The target is the putative acyl-CoA thioesterase YneP from Bacillales.

Target sequence: MLTTESKLRVRYSETDQMSIVHHSEYVKWFEVGRTDYIRELDQTYADIEKAGFYLPVINVNVSYKSPAKYDEFIIIKSSIAEYNGVRIKFFYQAVRESDGEVLAEGSSEHCWTTTAMRPVKLSKAWPELHHILLKNMEE

Starting nanobody, numbered sequentially along its chain: QVQLQESGGGLVQPGGSLRLSCAASGSISDDNSRGWYRQAPGKQREPVAISVDDVIYLYAEPVKGRFTISRDNAQNKVYLQMNSLKPEDTAVYYCWLFDFDTETESWGQGTQVTVSS

This is the structural model for those sequences.
């Protein structure tokens, strides 16, 4: 199973007056992790769109465990939790680099569509990417 | 050969509700998407709500929060609950099915929805 790591430094603009990261920033951090995961597969969102597909976000969940603070380093661990050829779910952990504490966990759900928002099954529409995704879910 | 038959269209006042139903018959794989498209006079047919599978649903922005798609796989039916209807929702609504195994689309004949004060 492929798990990617994305290293981030908490920015001042991401925190409140108590130097605590605003909860909405985790969704943005997870997006960074997902983007880096896709790049590890030698693809970008631009490459996907050029191939005639979109990967819209349907749902995002975040569970907050401990606060992150300004100037801390955060590791976003990203992996595929579920994939059936049409639907894909990512799992994320935000971890403080200094002590390994899990600060937040989350997931996002997506489906593969054409640029006209018609669902597609990658095993038919893009077999090479389909096999790459399946391979990176296996242990 | 998949056949789709819509029902439940009609005339309703703004703010009202309608429930569309679509029955499917014929040879359908278990791996399919179902949905509703609409076409207003002088406009292109556009997606309204799509049941990608039993878990994930897609909605067009103008209908989010007002329309709900659901399916009954045992009866091969898909439904569209339309609430808080607006004149802009006036269109012919088409039932749609895409079979992922055969890569074929199927369409119903359409049902007229008219929202008028």

Nothing here has been measured; all structures and effects on binding are a model's predictions.

The first step changes the binder's Val55 to Thr in CDR2 and Glu103 to Asp in CDR3, and predicted binding is about the same. Thr55 largely gives up valine's contact with target Arg87, while the shorter Asp103 still reaches target Lys124. Binder Glu105 gains a salt bridge to target Arg118, perhaps compensating. The starting sequence remains the working design.

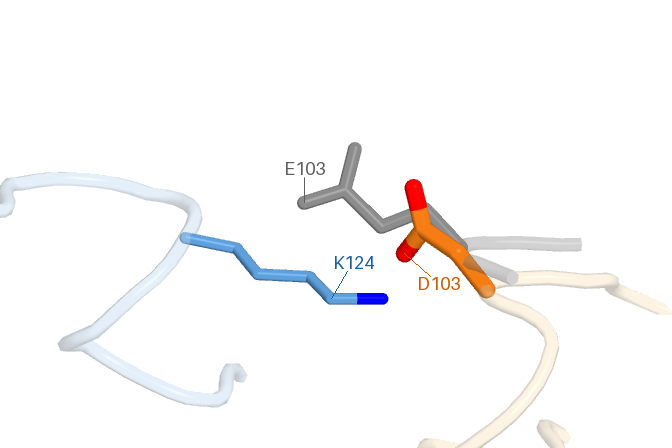
Glu103 to Asp beside target Lys124, with the old side chain gray, the new one orange and the target blue. Dashes in these pictures mark polar contacts in a single prediction; the description keeps to bonds found in a majority of the models.

Next come Tyr57 to Phe and Leu58 to Met in CDR2, which are predicted to boost binding. Either ring at 57 only grazes target Ile58. Met58 keeps leucine's contacts with target Ile58 and Cys111 and adds Thr113 and Pro119, suggesting that a longer, flexible side chain suits this mostly nonpolar patch. Binder Ile56 also gains target Glu109. Both replacements enter the working design.

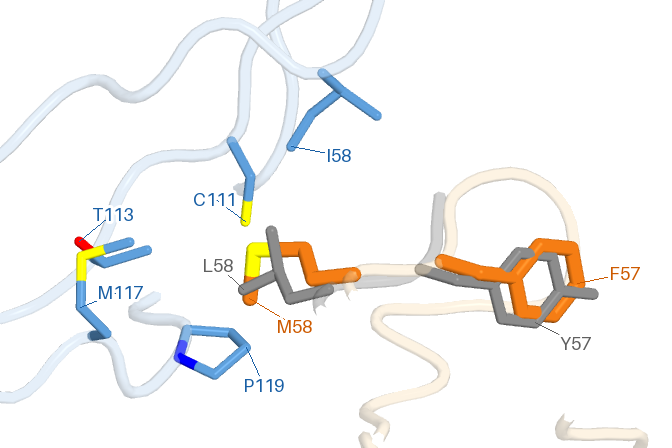
Leu58 to Met and Tyr57 to Phe, with target Ile58, Cys111, Thr113, Met117 and Pro119.

Changing Ile50 to Ala and Glu105 to Ile brings a large predicted loss. In the working design, Ile50 rests against target Pro119 and Glu105 pairs with target Arg118. The variant cannot be placed reliably, plausibly because it shrinks a hydrophobic contact and removes a complementary charge at once.

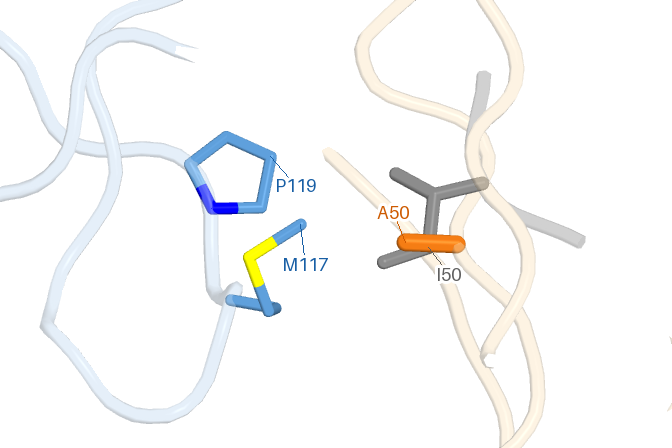
Ile50 to Ala near target Met117 and Pro119.

With Asp53 to Thr and Val55 to Leu, the binder comes out far behind in the prediction. Both original CDR2 residues engage target Arg87, the aspartate by charge and the valine by packing. The new arrangement is uncertain, but threonine cannot form that salt bridge, a likely cost.

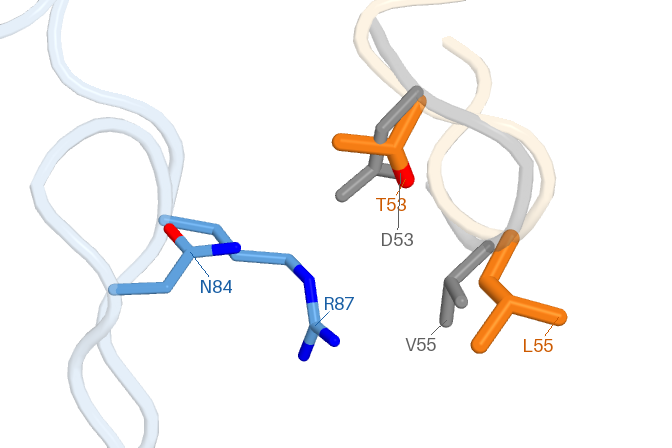
Asp53 to Thr and Val55 to Leu, overlaid on the earlier pose beside target Asn84 and Arg87.

Ile56 to Pro with Glu105 to Gln is expected to hurt. Ile56 lies against target Ile58, Arg87 and Glu109, whereas proline only brushes the first, and neutral Gln105 loses the salt bridge to target Arg118. Binder Phe57 takes over target Cys111 and Thr113 from Met58, which suggests that proline reshapes CDR2.

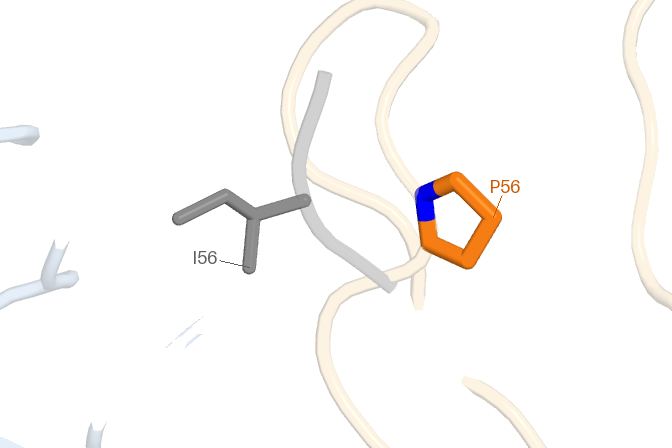
Ile56 to Pro, with the old binder superimposed on the new pose.

In CDR3, Phe100 to Trp and Asp101 to Phe make the design much less likely to bind, by the model. Phe100 sits against target Val86, Pro119, Val120 and Lys121, and Asp101 lies at the edge of target Lys124. No dependable pose emerges; extra bulk or the loss of an acid near lysines could be responsible.

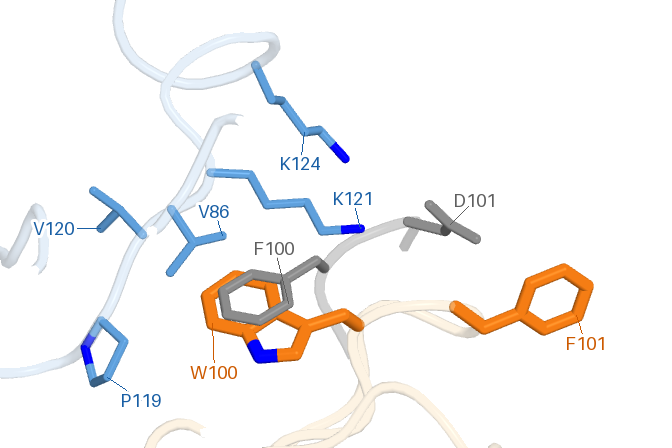
Phe100 to Trp and Asp101 to Phe, with target Val86, Pro119, Val120, Lys121 and Lys124.

Pairing Ser33 to Asn in CDR1 with Ile56 to Val is predicted to diminish binding sharply. Ser33 only skims target Pro119, while valine offers less surface to target Ile58, Arg87 and Glu109 than isoleucine does. The variant's placement is unresolved, so the contacts cannot say which change matters.

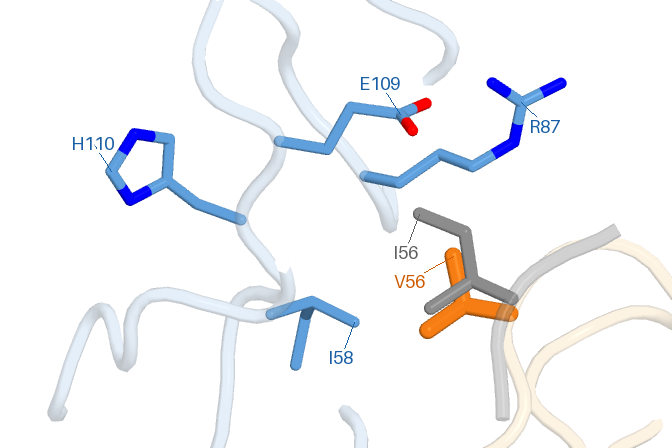
Ile56 to Val, overlaid on the earlier pose among target Ile58, Arg87, Glu109 and His110.

Two CDR1 replacements, Asp31 to Gly and Ser33 to Val, give a predicted loss. Val33 meets target Pro119 more fully than serine does, but Gly31 drops the salt bridge to target Lys121, and binder Ile56 leaves target Glu109. The added packing apparently does not make up the difference.

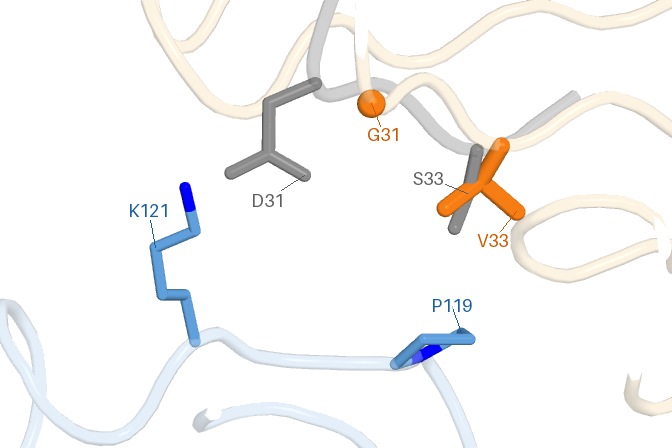
Ser33 to Val and Asp31 to Gly beside target Pro119 and Lys121.

The step with Phe57 to Ile and Asp101 to Gly is expected to hurt greatly. The old residues make only glancing contact with target Ile58 and Lys124, respectively, and the variant has no trustworthy pose. The contacts do not explain this result, though glycine may loosen CDR3.

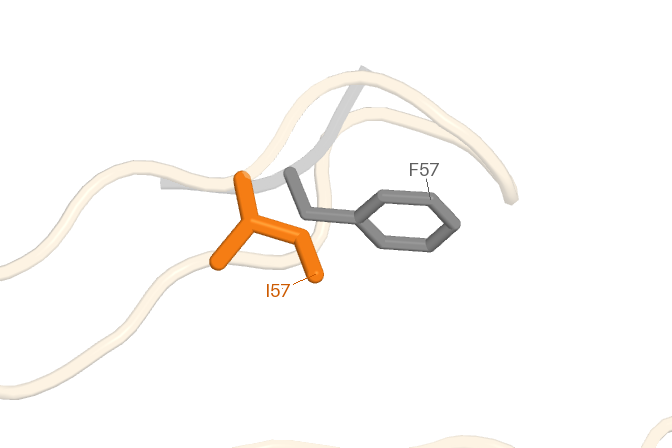
Phe57 to Ile in the binder.

Ser33 to Asn returns alongside Ile56 to Leu, for a large predicted loss. The model cannot settle on a placement, leaving it unclear whether leucine keeps isoleucine's contacts with target Ile58, Arg87 and Glu109. Both Asn33 variants fare badly, hinting that asparagine fits poorly near target Pro119.

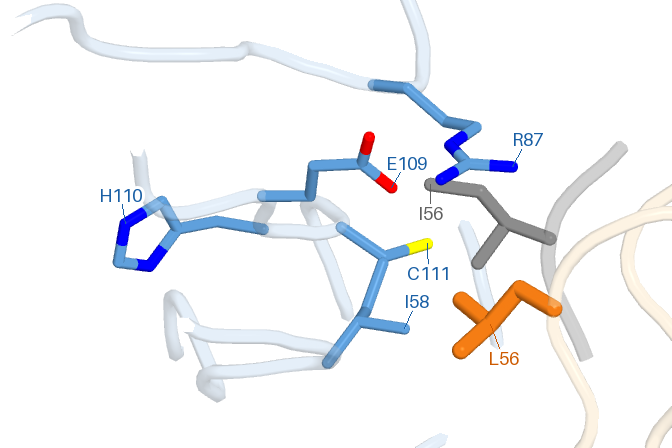
Ile56 to Leu among target Ile58, Arg87, Glu109, His110 and Cys111.

A variant with Phe98 to Tyr and Glu103 to Leu comes out behind in the prediction. Tyr98 reaches target Arg118, where Phe98 merely brushes target Pro119, and Leu103 stays against target Lys124. These contacts offer no clear cause, but removing an acid beside a basic loop may be unfavorable.

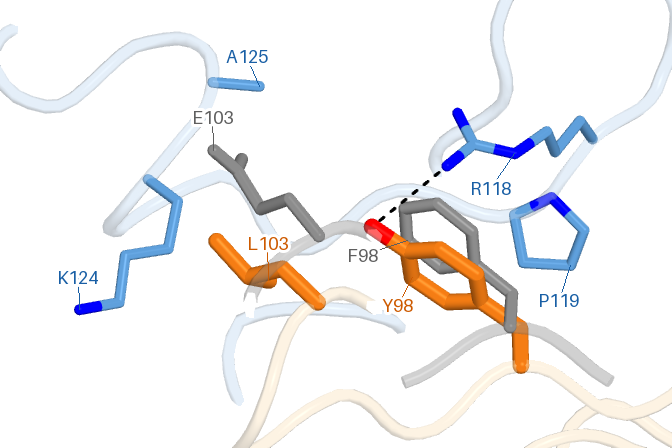
Glu103 to Leu and Phe98 to Tyr, with target Arg118, Pro119, Lys124 and Ala125.

Asp31 to Asn and Phe100 to Ile are together predicted to diminish binding greatly. Both original residues meet target Lys121. Asparagine removes the charge for a salt bridge, and isoleucine trades a flat ring for a smaller, branched group. Without a reliable pose, either remains a possible cause.

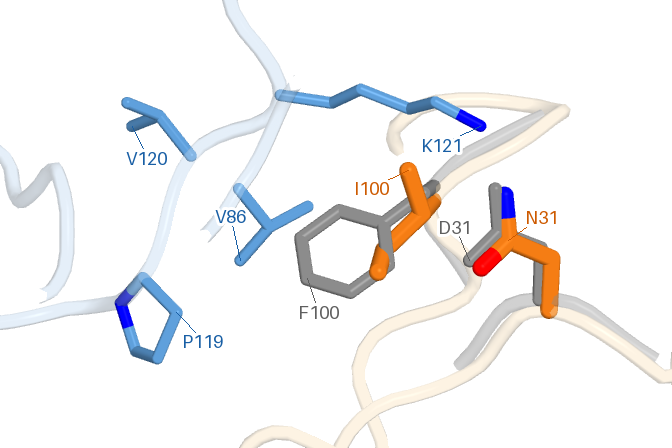
Phe100 to Ile and Asp31 to Asn, overlaid on the earlier pose with target Val86, Pro119, Val120 and Lys121.

Combining Ile56 to Leu with Phe100 to Glu yields a predicted gain. Leu56 retains target Ile58, Arg87 and Glu109, adding to the suspicion against Asn33. Glu100 keeps only target Val86 of the ring's partners, though its charge may suit the basic loop nearby. Binder Tyr37 now meets target Arg118, binder Val52 shifts from target Pro119 to Arg87, and binder Asp53 hydrogen-bonds to target Asn84. These gains may outweigh losses such as binder Asp31's salt bridge. Both replacements are carried forward.

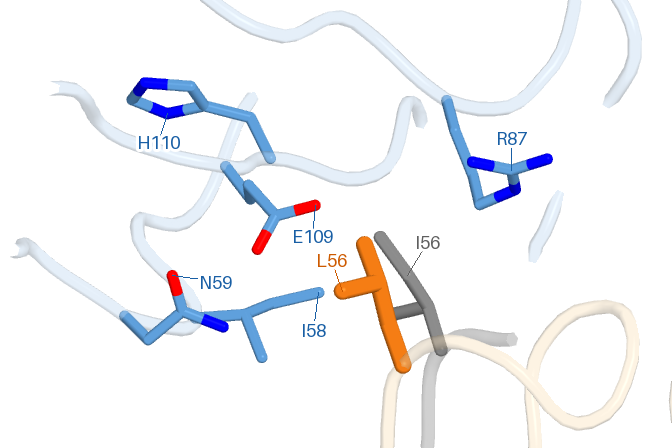
Ile56 to Leu among target Ile58, Asn59, Arg87, Glu109 and His110.

Phe98 to Leu with Glu103 to Asp makes this working design more likely to bind, by the model. Position 98 moves from target Val120 and Lys121 to Arg118 and Pro119. Position 103 exchanges target Lys121, Ser123 and Lys124 for a salt bridge to Arg118. Binder Asp31 regains target Lys121, and binder Pro47 and Ile50 reach target Met117. Asp103 brings no net gain alongside Thr55 in the first step, so any benefit probably depends on its neighbors. Both replacements are kept.

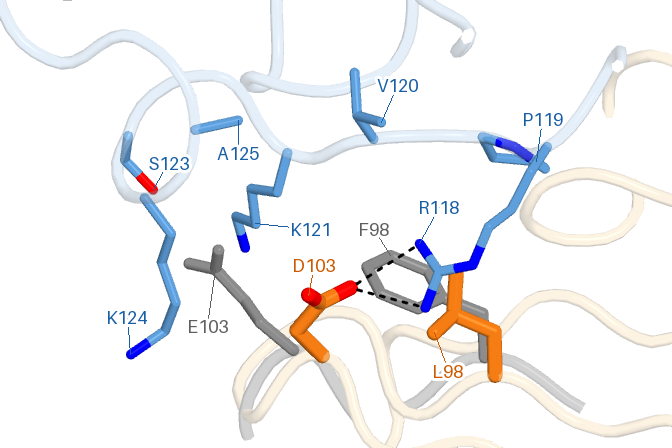
Phe98 to Leu and Glu103 to Asp, with target Arg118, Pro119, Val120, Lys121, Ser123 and Lys124.

Val55 to Thr and Glu105 to Asp leave the binder far behind in the prediction. Thr55 replaces packing against target Arg87 with a hydrogen bond. Asp105 keeps the salt bridge to target Arg118 but loses glutamate's packing there, and binder Asp31, Ile50 and Val52 each lose a contact. Since Thr55 appears tolerated in the first step, the shortened acid is a plausible but unproven cause.

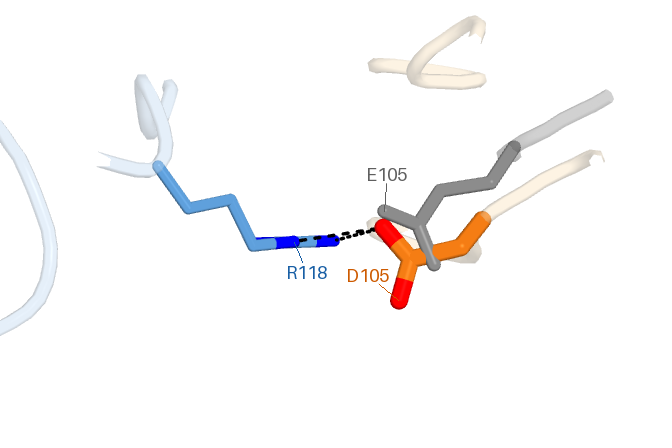
Glu105 to Asp beside target Arg118.

Changing Ser33 to Phe and Glu100 to Val is expected to hurt badly. Phe33 presses on target Pro119, and position 100 switches from target Val86 to Lys121 while losing its charge. Binder Pro47 and Ile50 lose target Met117, and binder Asp53 loses target Asn84, as though the added ring displaces the nanobody. Neither replacement is kept.

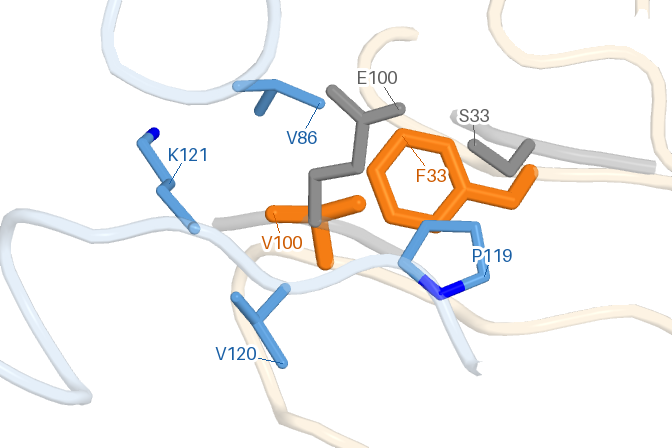
Glu100 to Val and Ser33 to Phe, with target Val86, Pro119, Val120 and Lys121.

The best design overall carries Ile56 to Leu, Tyr57 to Phe, Leu58 to Met, Phe98 to Leu, Phe100 to Glu and Glu103 to Asp. It comes out far ahead of the start in the prediction, with a confidently modelled interface.

Final sequence: QVQLQESGGGLVQPGGSLRLSCAASGSISDDNSRGWYRQAPGKQREPVAISVDDVLFMYAEPVKGRFTISRDNAQNKVYLQMNSLKPEDTAVYYCWLLDEDTDTESWGQGTQVTVSS

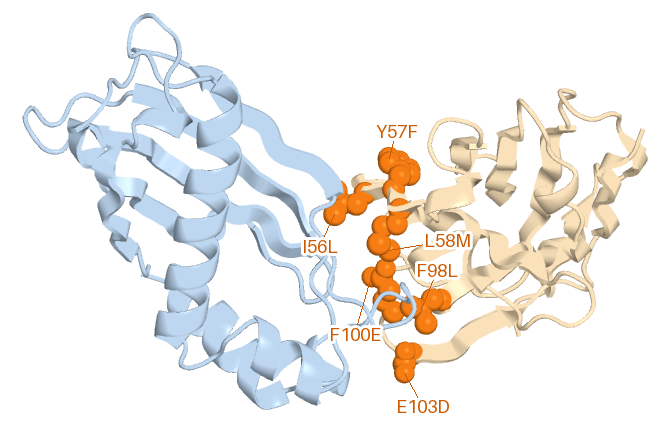
The final complex, with the target pale blue, the binder pale orange and the changed side chains as orange spheres.

The predictions favor a hydrophobic center bordered by acids, although paired replacements make each position's preference an inference. Binder Ile50, Val52, Leu56, Met58, Trp96 and Leu98 cover the surface around target Ile58, Cys111, Met117 and Pro119, with flexible methionine spanning much of it. Around them, binder Asp53 pairs with target Arg87, binder Asp103 and Glu105 with target Arg118, and binder Asp31 and Asp101 with target Lys121. Position 100 can take glutamate and need not be aromatic.

The predictions disfavor variants that remove these acids, shorten the side chains at 50 or 105, put proline at 56, or enlarge Ser33. An added contact is not enough: several variants gain one and are still predicted to bind less well.